A glutamine on a loop of the target, a bacterial DUF2478 domain-containing protein, stood out in this binding site: the backbone of a 76-residue minibinder wrapped around it and hydrogen-bonded to it. Nothing here was measured, and every structure and outcome is a prediction.

Target sequence: MMASPQVLIITGEIETGKTSLCLEIAGIAREAGIKVAGILSPGVFQENDKIAIDVLNLKNWERQRLAELRDHRQSGLVTQRWSFIPEAVYWGNQILKDVTPCDLFLLDELGPLEFHRNQGWVSGFEAVERGDYQAALLVIRPSLLGEAARRWEITRVIDLSDPLLTPMTGKDLFETLIFQ

Starting binder: MSESHERLKKVIEKMKNKEDREIGEIVLSQLVTTHEMLYNVDKMEPSDEGLELEDKLDKLEKQLGKIMRILVRRNQ

Backbone model:
Amino acid sequence: MMASPQVLIITGEIETGKTSLCLEIAGIAREAGIKVAGILSPGVFQENDKIAIDVLNLKNWERQRLAELRDHRQSGLVTQRWSFIPEAVYWGNQILKDVTPCDLFLLDELGPLEFHRNQGWVSGFEAVERGDYQAALLVIRPSLLGEAARRWEITRVIDLSDPLLTPMTGKDLFETLIFQ
Amino acid sequence: MSESHERLKKVIEKMKNKEDREIGEIVLSQLVTTHEMLYNVDKMEPSDEGLELEDKLDKLEKQLGKIMRILVRRNQ
Repeated sequence: MMASPQVLIITGEIETGKTSLCLEIAGIAREAGIKVAGILSPGVFQENDKIAIDVLNLKNWERQRLAELRDHRQSGLVTQRWSFIPEAVYWGNQILKDVTPCDLFLLDELGPLEFHRNQGWVSGFEAVERGDYQAALLVIRPSLLGEAARRWEITRVIDLSDPLLTPMTGKDLFETLIFQ
Repeated sequence: MSESHERLKKVIEKMKNKEDREIGEIVLSQLVTTHEMLYNVDKMEPSDEGLELEDKLDKLEKQLGKIMRILVRRNQ
């Protein structure tokens, strides 16, 4: 009987380095021979303001524009701040359908579209539930942790806003994961 | 109340300074409320009013987090 996969949430206030931590651990894991798969959503900044979000495929480093500031648009794939490009969402979901099996599954970020509207990374929820990985790292905002805990058995929550958290590197996090 | 909130509550309960414990309890209560409001604004139809509310709640979250970090550090 195989051990249950590890499901970890990376959380914290906006702009606390969640995506950067994911990029760092992905690189370290890859150098250690770990099969890494998933998507990340790096921000695009102009003078310290996030003006867009991209989607990045961790298998081949391809990158597309995912979202731009909503600017009065109130329908379609939108949140209060962002307007999502449907083609990019489709592309990301195709990636997510093929992420498993892998050793380390990274998914940045599951947000209001996913939890409240059953939109966005819907294939990501399916990938988490398939469990064909040794560890999953899911980026989820503090306000949505309750929803995540109702859906999945969470092994660990890593809160980058935790005042007692020693600054965590991707190496530190990687060393806490168990790969067979 | 999330597991992150529960951890903060335990840290606050262990503070030796009574006034700091009282302040921490207030700040945590406001942080919990702020997270509940962010959850609710995410469920609202997108609008200029919703975006403005989200921006204010994001700023409040950061301020409460900063106060909590200061409080925790001075009680270590």

That glutamine, target Q80, met the loop between binder helices 2 and 3. Helix 2 also lay against target P112, H116 and the stretch from P142 to E147. Helix 3 faced target E13, I14 and R81, while helix 1 followed target D159 to L164.

Step 1 made the substitutions D55I/E61A in binder helix 3, where D55 had formed a salt bridge with target R81 and E61 had rested against target E13. One would expect this variant to bind more tightly than the starting design, and it became the running best. Both new side chains only grazed those partners, while binder H35 gained a hydrogen bond to target E13 and binder R69 lost its salt bridge to it. Removing a negative charge beside E13 may have helped, though neither substitution was tested alone.

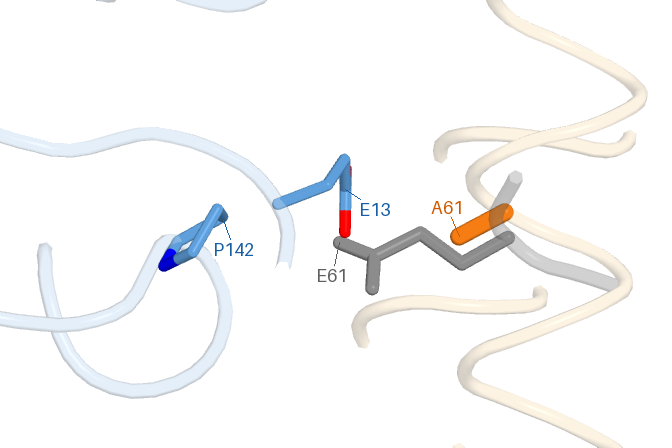
E61A is shown near target E13 and P142, with the old side chain gray, the new one orange and target residues blue. Only one of the repeated predictions is pictured each time, with dashes for its possible hydrogen bonds; the text goes by what most predictions agree on, which may be fewer bonds.

Step 2 tried K62P/M68K. Binder K62 had touched target E13 and I14 and paired with E15, and M68 had brushed target P163. The variant was dropped, with far worse predicted binding. P62 kept only the I14 contact, while K68 met P163 and hydrogen-bonded to the backbone of target S161. Proline lacks the amide hydrogen a helix needs, so it may have distorted helix 3.

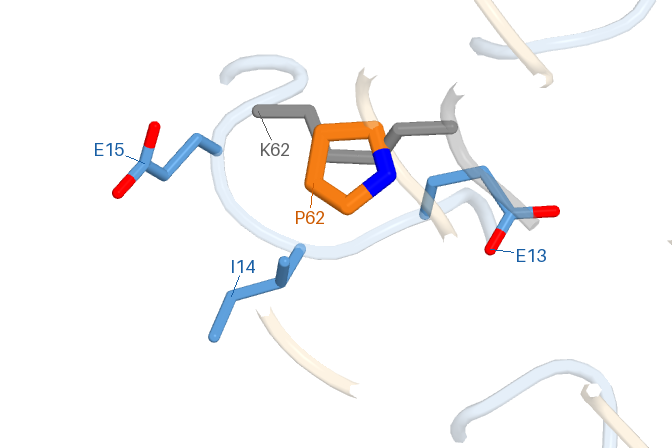
K62P is shown with target E13, I14 and E15.

Step 3 introduced R69H where the binder's arginine had leaned on target P163. As for binding, the prediction roughly matched the running best, which stayed in place. Histidine also reached P163, suggesting that this contact did not require arginine.

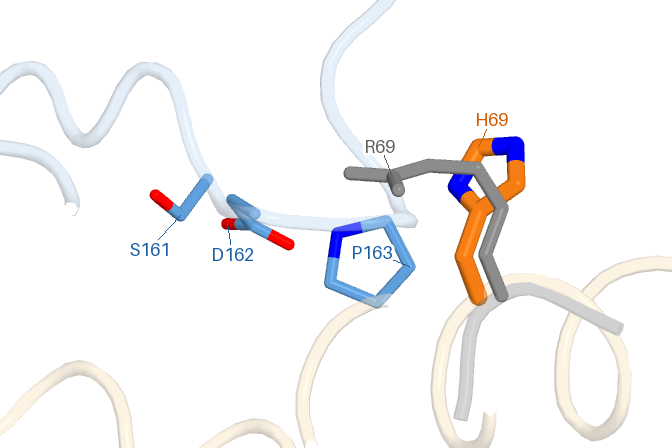
R69H is shown with target S161, D162 and P163.

Step 4 combined S2N/D42G/P46A. Binder S2 had no stable partner, D42 had touched target P112 and paired with R141, and P46 had nestled among target R70, V78, T79 and R117. One would expect far weaker binding from this variant, and it was set aside. N2 reached target L145, but G42 made little contact and A46 kept only R70. Glycine may have loosened helix 2 and left a gap over P112, though its effect was not isolated.

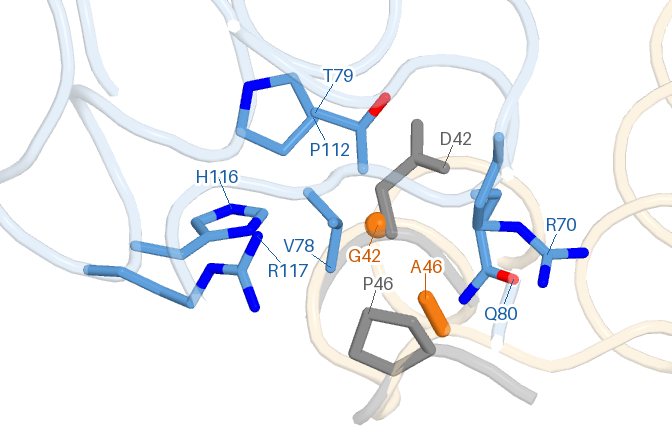
P46A and D42G are shown with target residues including R70, T79, P112 and H116.

Step 5 made L38Q/D42H in helix 2, changing a leucine that had skimmed target S143 and the aspartate paired with target R141. The variant brought no real predicted gain or loss and was not kept. Q38 remained peripheral, and H42 lay against target P112 and L144. That packing may have offset the lost salt bridge.

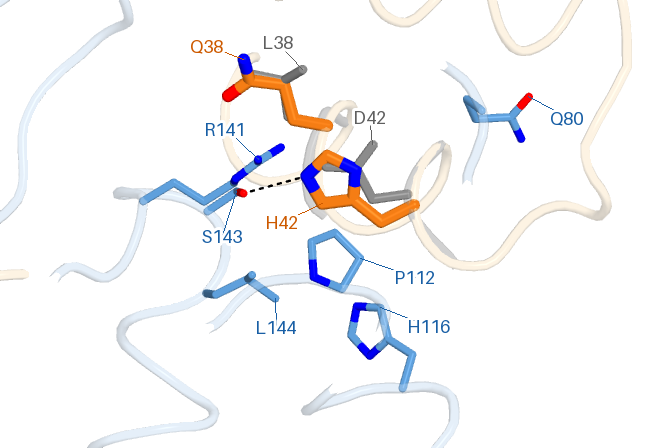
D42H and L38Q are shown with target residues including P112, R141, S143 and L144.

Step 6 tested R7A in helix 1, where the arginine had formed a salt bridge with target D162. On this binder, predicted affinity stayed about the same, and R7 was retained. Alanine merely brushed target L164, so the bridge seemed to contribute little, as is common for charge pairs exposed to water.

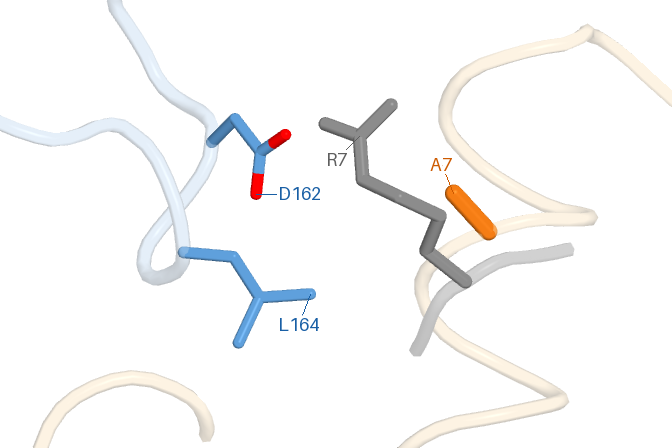
R7A is shown with target D162 and L164.

Step 7 brought V11A/K43L/S47P. Binder V11 had touched target L164, K43 had lain along target H116, and S47 had made backbone hydrogen bonds with target R70 and Q80. One would expect this variant to bind far more weakly, and it was discarded. It could not be placed reliably on the target, leaving its contacts unknown. Proline may have disrupted the loop around Q80, but the other substitutions could also have contributed.

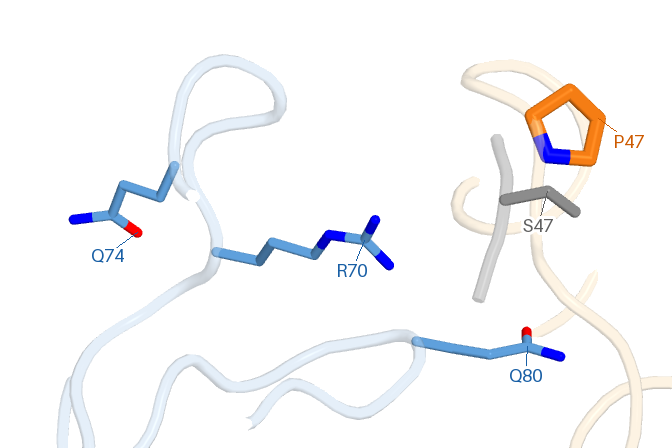
S47P is shown with target R70, Q74 and Q80.

Step 8 tried R7E/D42L/K62R at binder positions that had formed salt bridges with target D162, R141 and E15, respectively. This variant was one to drop, predicted to bind far worse. E7 found no lasting partner, L42 met target P112 and L144, and R62 touched only target I14. Losing those bridges together, or placing an acid near D162, may explain the cost.

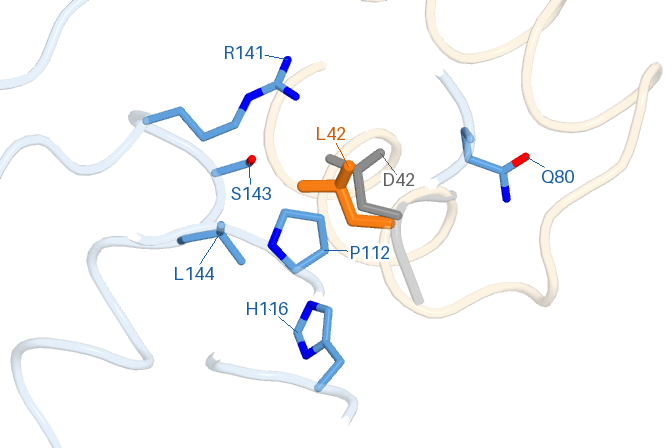
D42L is shown with target residues including P112, R141 and L144.

Step 9 made Y39W/K43T/G50L. Binder Y39 had sat among target H116, S143, L144 and E147, hydrogen-bonding to E147. K43 had also touched H116, and G50 had grazed target Q80. As for binding, the prediction was far looser, and the variant was rejected. No dependable bound arrangement emerged. Tryptophan is bulkier than tyrosine and lacks its hydroxyl, making a poor fit one possible cause among the three substitutions.

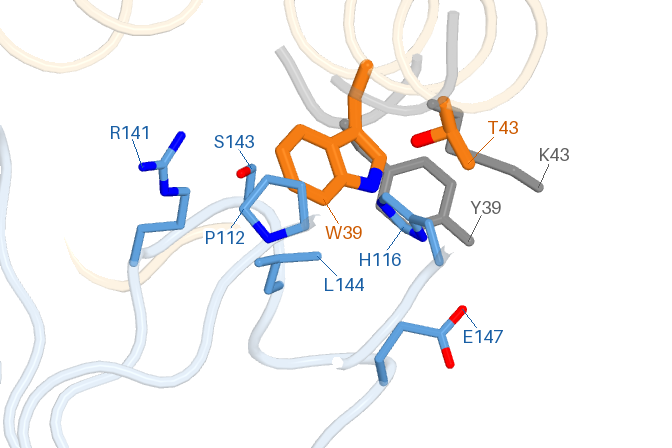
Y39W and K43T are laid onto the earlier design's pose, near target H116, S143, L144 and E147.

Step 10 applied S2N alone, replacing a binder serine that had no consistent contact. One would expect this variant to bind more tightly, and it became the running best. N2 hydrogen-bonded to the backbone of target P142 and rested on L145, while binder E3 reached target V157. The longer polar side chain probably anchored the binder's N-terminus, a benefit apparently masked in step 4.

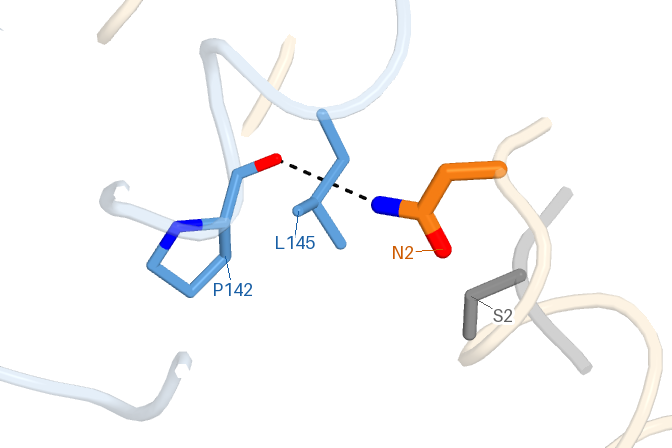
S2N is shown with target P142 and L145.

Step 11 introduced V11I/M44A/E45P. Binder V11 had touched target L164, M44 had made backbone hydrogen bonds with target Q80 and R117, and E45 had done so with Q80. The variant was a keeper, predicted to bind better, and all three substitutions were carried forward. Those contacts persisted, so they did not explain the gain. Proline may have stiffened the loop in its bound shape, or isoleucine may have fitted L164 more snugly.

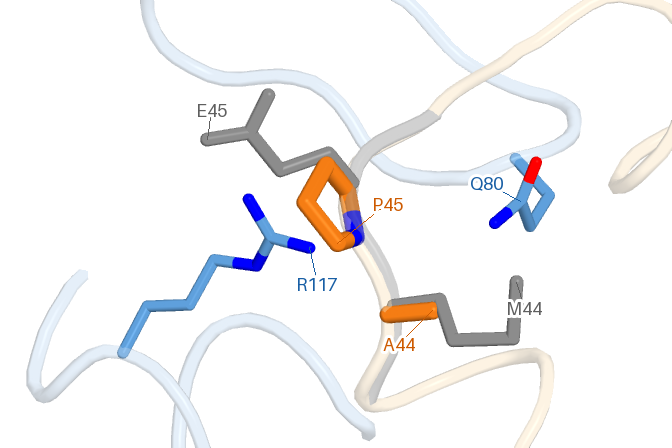
M44A and E45P are shown with target Q80 and R117.

Step 12 paired S4Q/P46A. Binder S4 had hydrogen-bonded to target D159, and P46 had contacted target R70, V78, T79 and Q80. On this binder, the pair was modelled to bind much like the running best and was not adopted. Q4 preserved the hydrogen bond and added packing on D159, while A46 touched only R70. Either the proline's broader contacts were dispensable or gains elsewhere compensated.

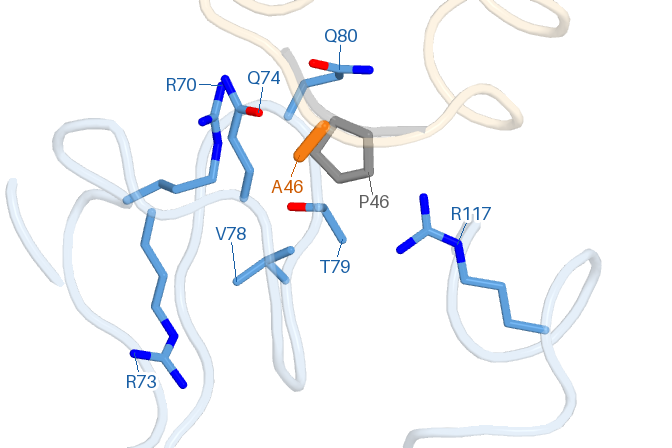
P46A is shown with target residues including R70, V78, T79 and Q80.

Step 13 tried I11V/H35F/S47L. Binder I11 had touched target L164, H35 had hydrogen-bonded to target E13 and rested on P142, and S47 had made backbone bonds with target R70 and Q80. One would expect far weaker binding, and the running best stood. The variant had no trustworthy placement on the target. Phenylalanine cannot supply histidine's hydrogen bond, and leucine may have unsettled the turn into helix 3, a location where serine often caps a helix.

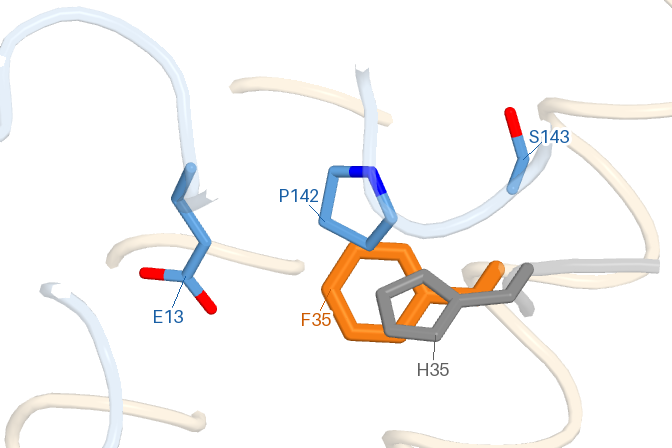
H35F is shown with target E13, P142 and S143.

Step 14 tested K43A, shortening the binder lysine that had lain along target H116. The variant was dropped for worse predicted binding. Alanine still touched H116, but binder D48 lost its hydrogen bond to target H72. Lysine's long chain may have covered H116 better, or its charge may have mattered.

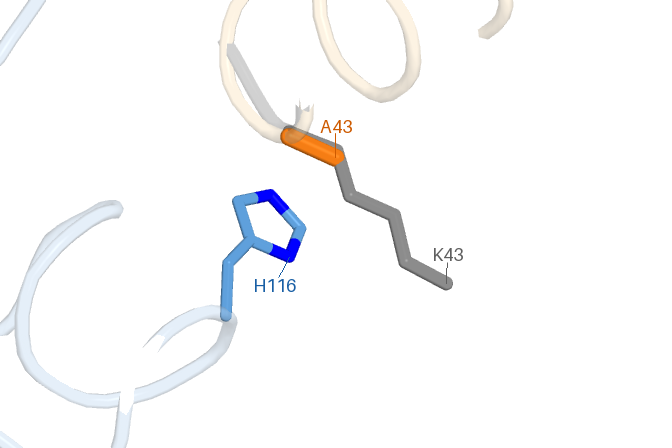
K43A is shown with target H116.

Step 15 made D58E in helix 3, where the aspartate had touched target I14 and paired with R81. As for affinity, the prediction was about level with the running best, so D58 stayed. Glutamate reproduced both contacts, suggesting that either acid could reach.

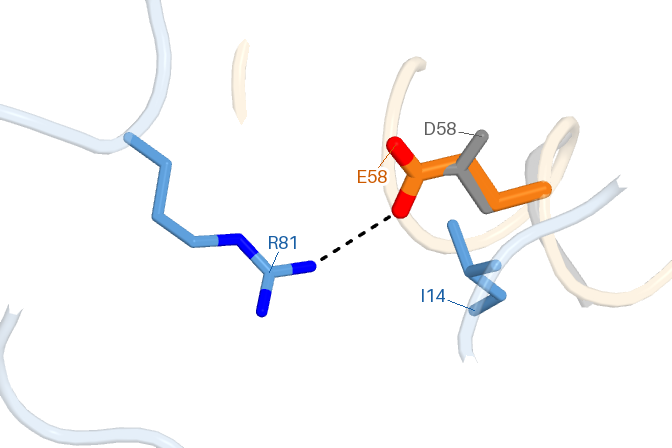
D58E is shown with target I14 and R81.

The best design overall came from step 11. It carried S2N/V11I/M44A/E45P/D55I/E61A, had a confidently modelled interface, and was predicted to bind far better than the start.

Final binder: MNESHERLKKIIEKMKNKEDREIGEIVLSQLVTTHEMLYNVDKAPPSDEGLELEIKLDKLAKQLGKIMRILVRRNQ

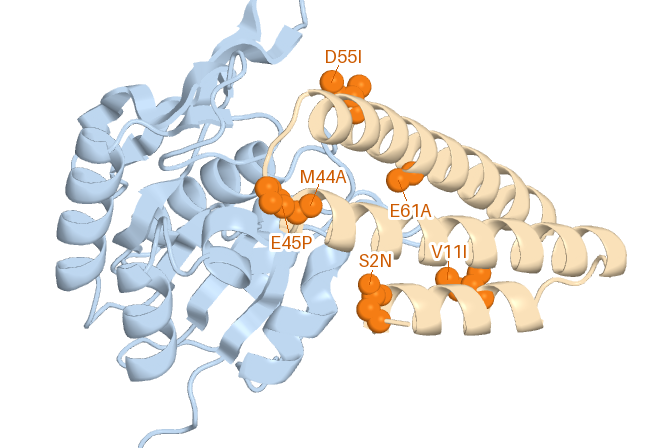
The final complex is shown with the target pale blue, the binder pale orange and side chains that differ from the start as orange spheres.

For this target, the predictions favored a binder loop at positions 44 to 47 whose backbone engaged target Q80, with alanine and proline accommodated at 44 and 45. The clearest side-chain preferences were asparagine at binder position 2, against target P142 and L145, and lysine over alanine at 43, along target H116. Combined substitutions pointed less firmly to tyrosine at 39 for target E147, histidine at 35 and an uncharged residue at 61 for target E13, a branched hydrophobe at 11 for target L164, and serine at 47.

Binder positions 7, 58 and 69 each tolerated a single change, and 42 accepted histidine alongside L38Q. The predictions disfavored variants that put proline at 62 or glycine at 42, replaced Y39 or S47, or removed several salt bridges at once, although each of these features came with other changes.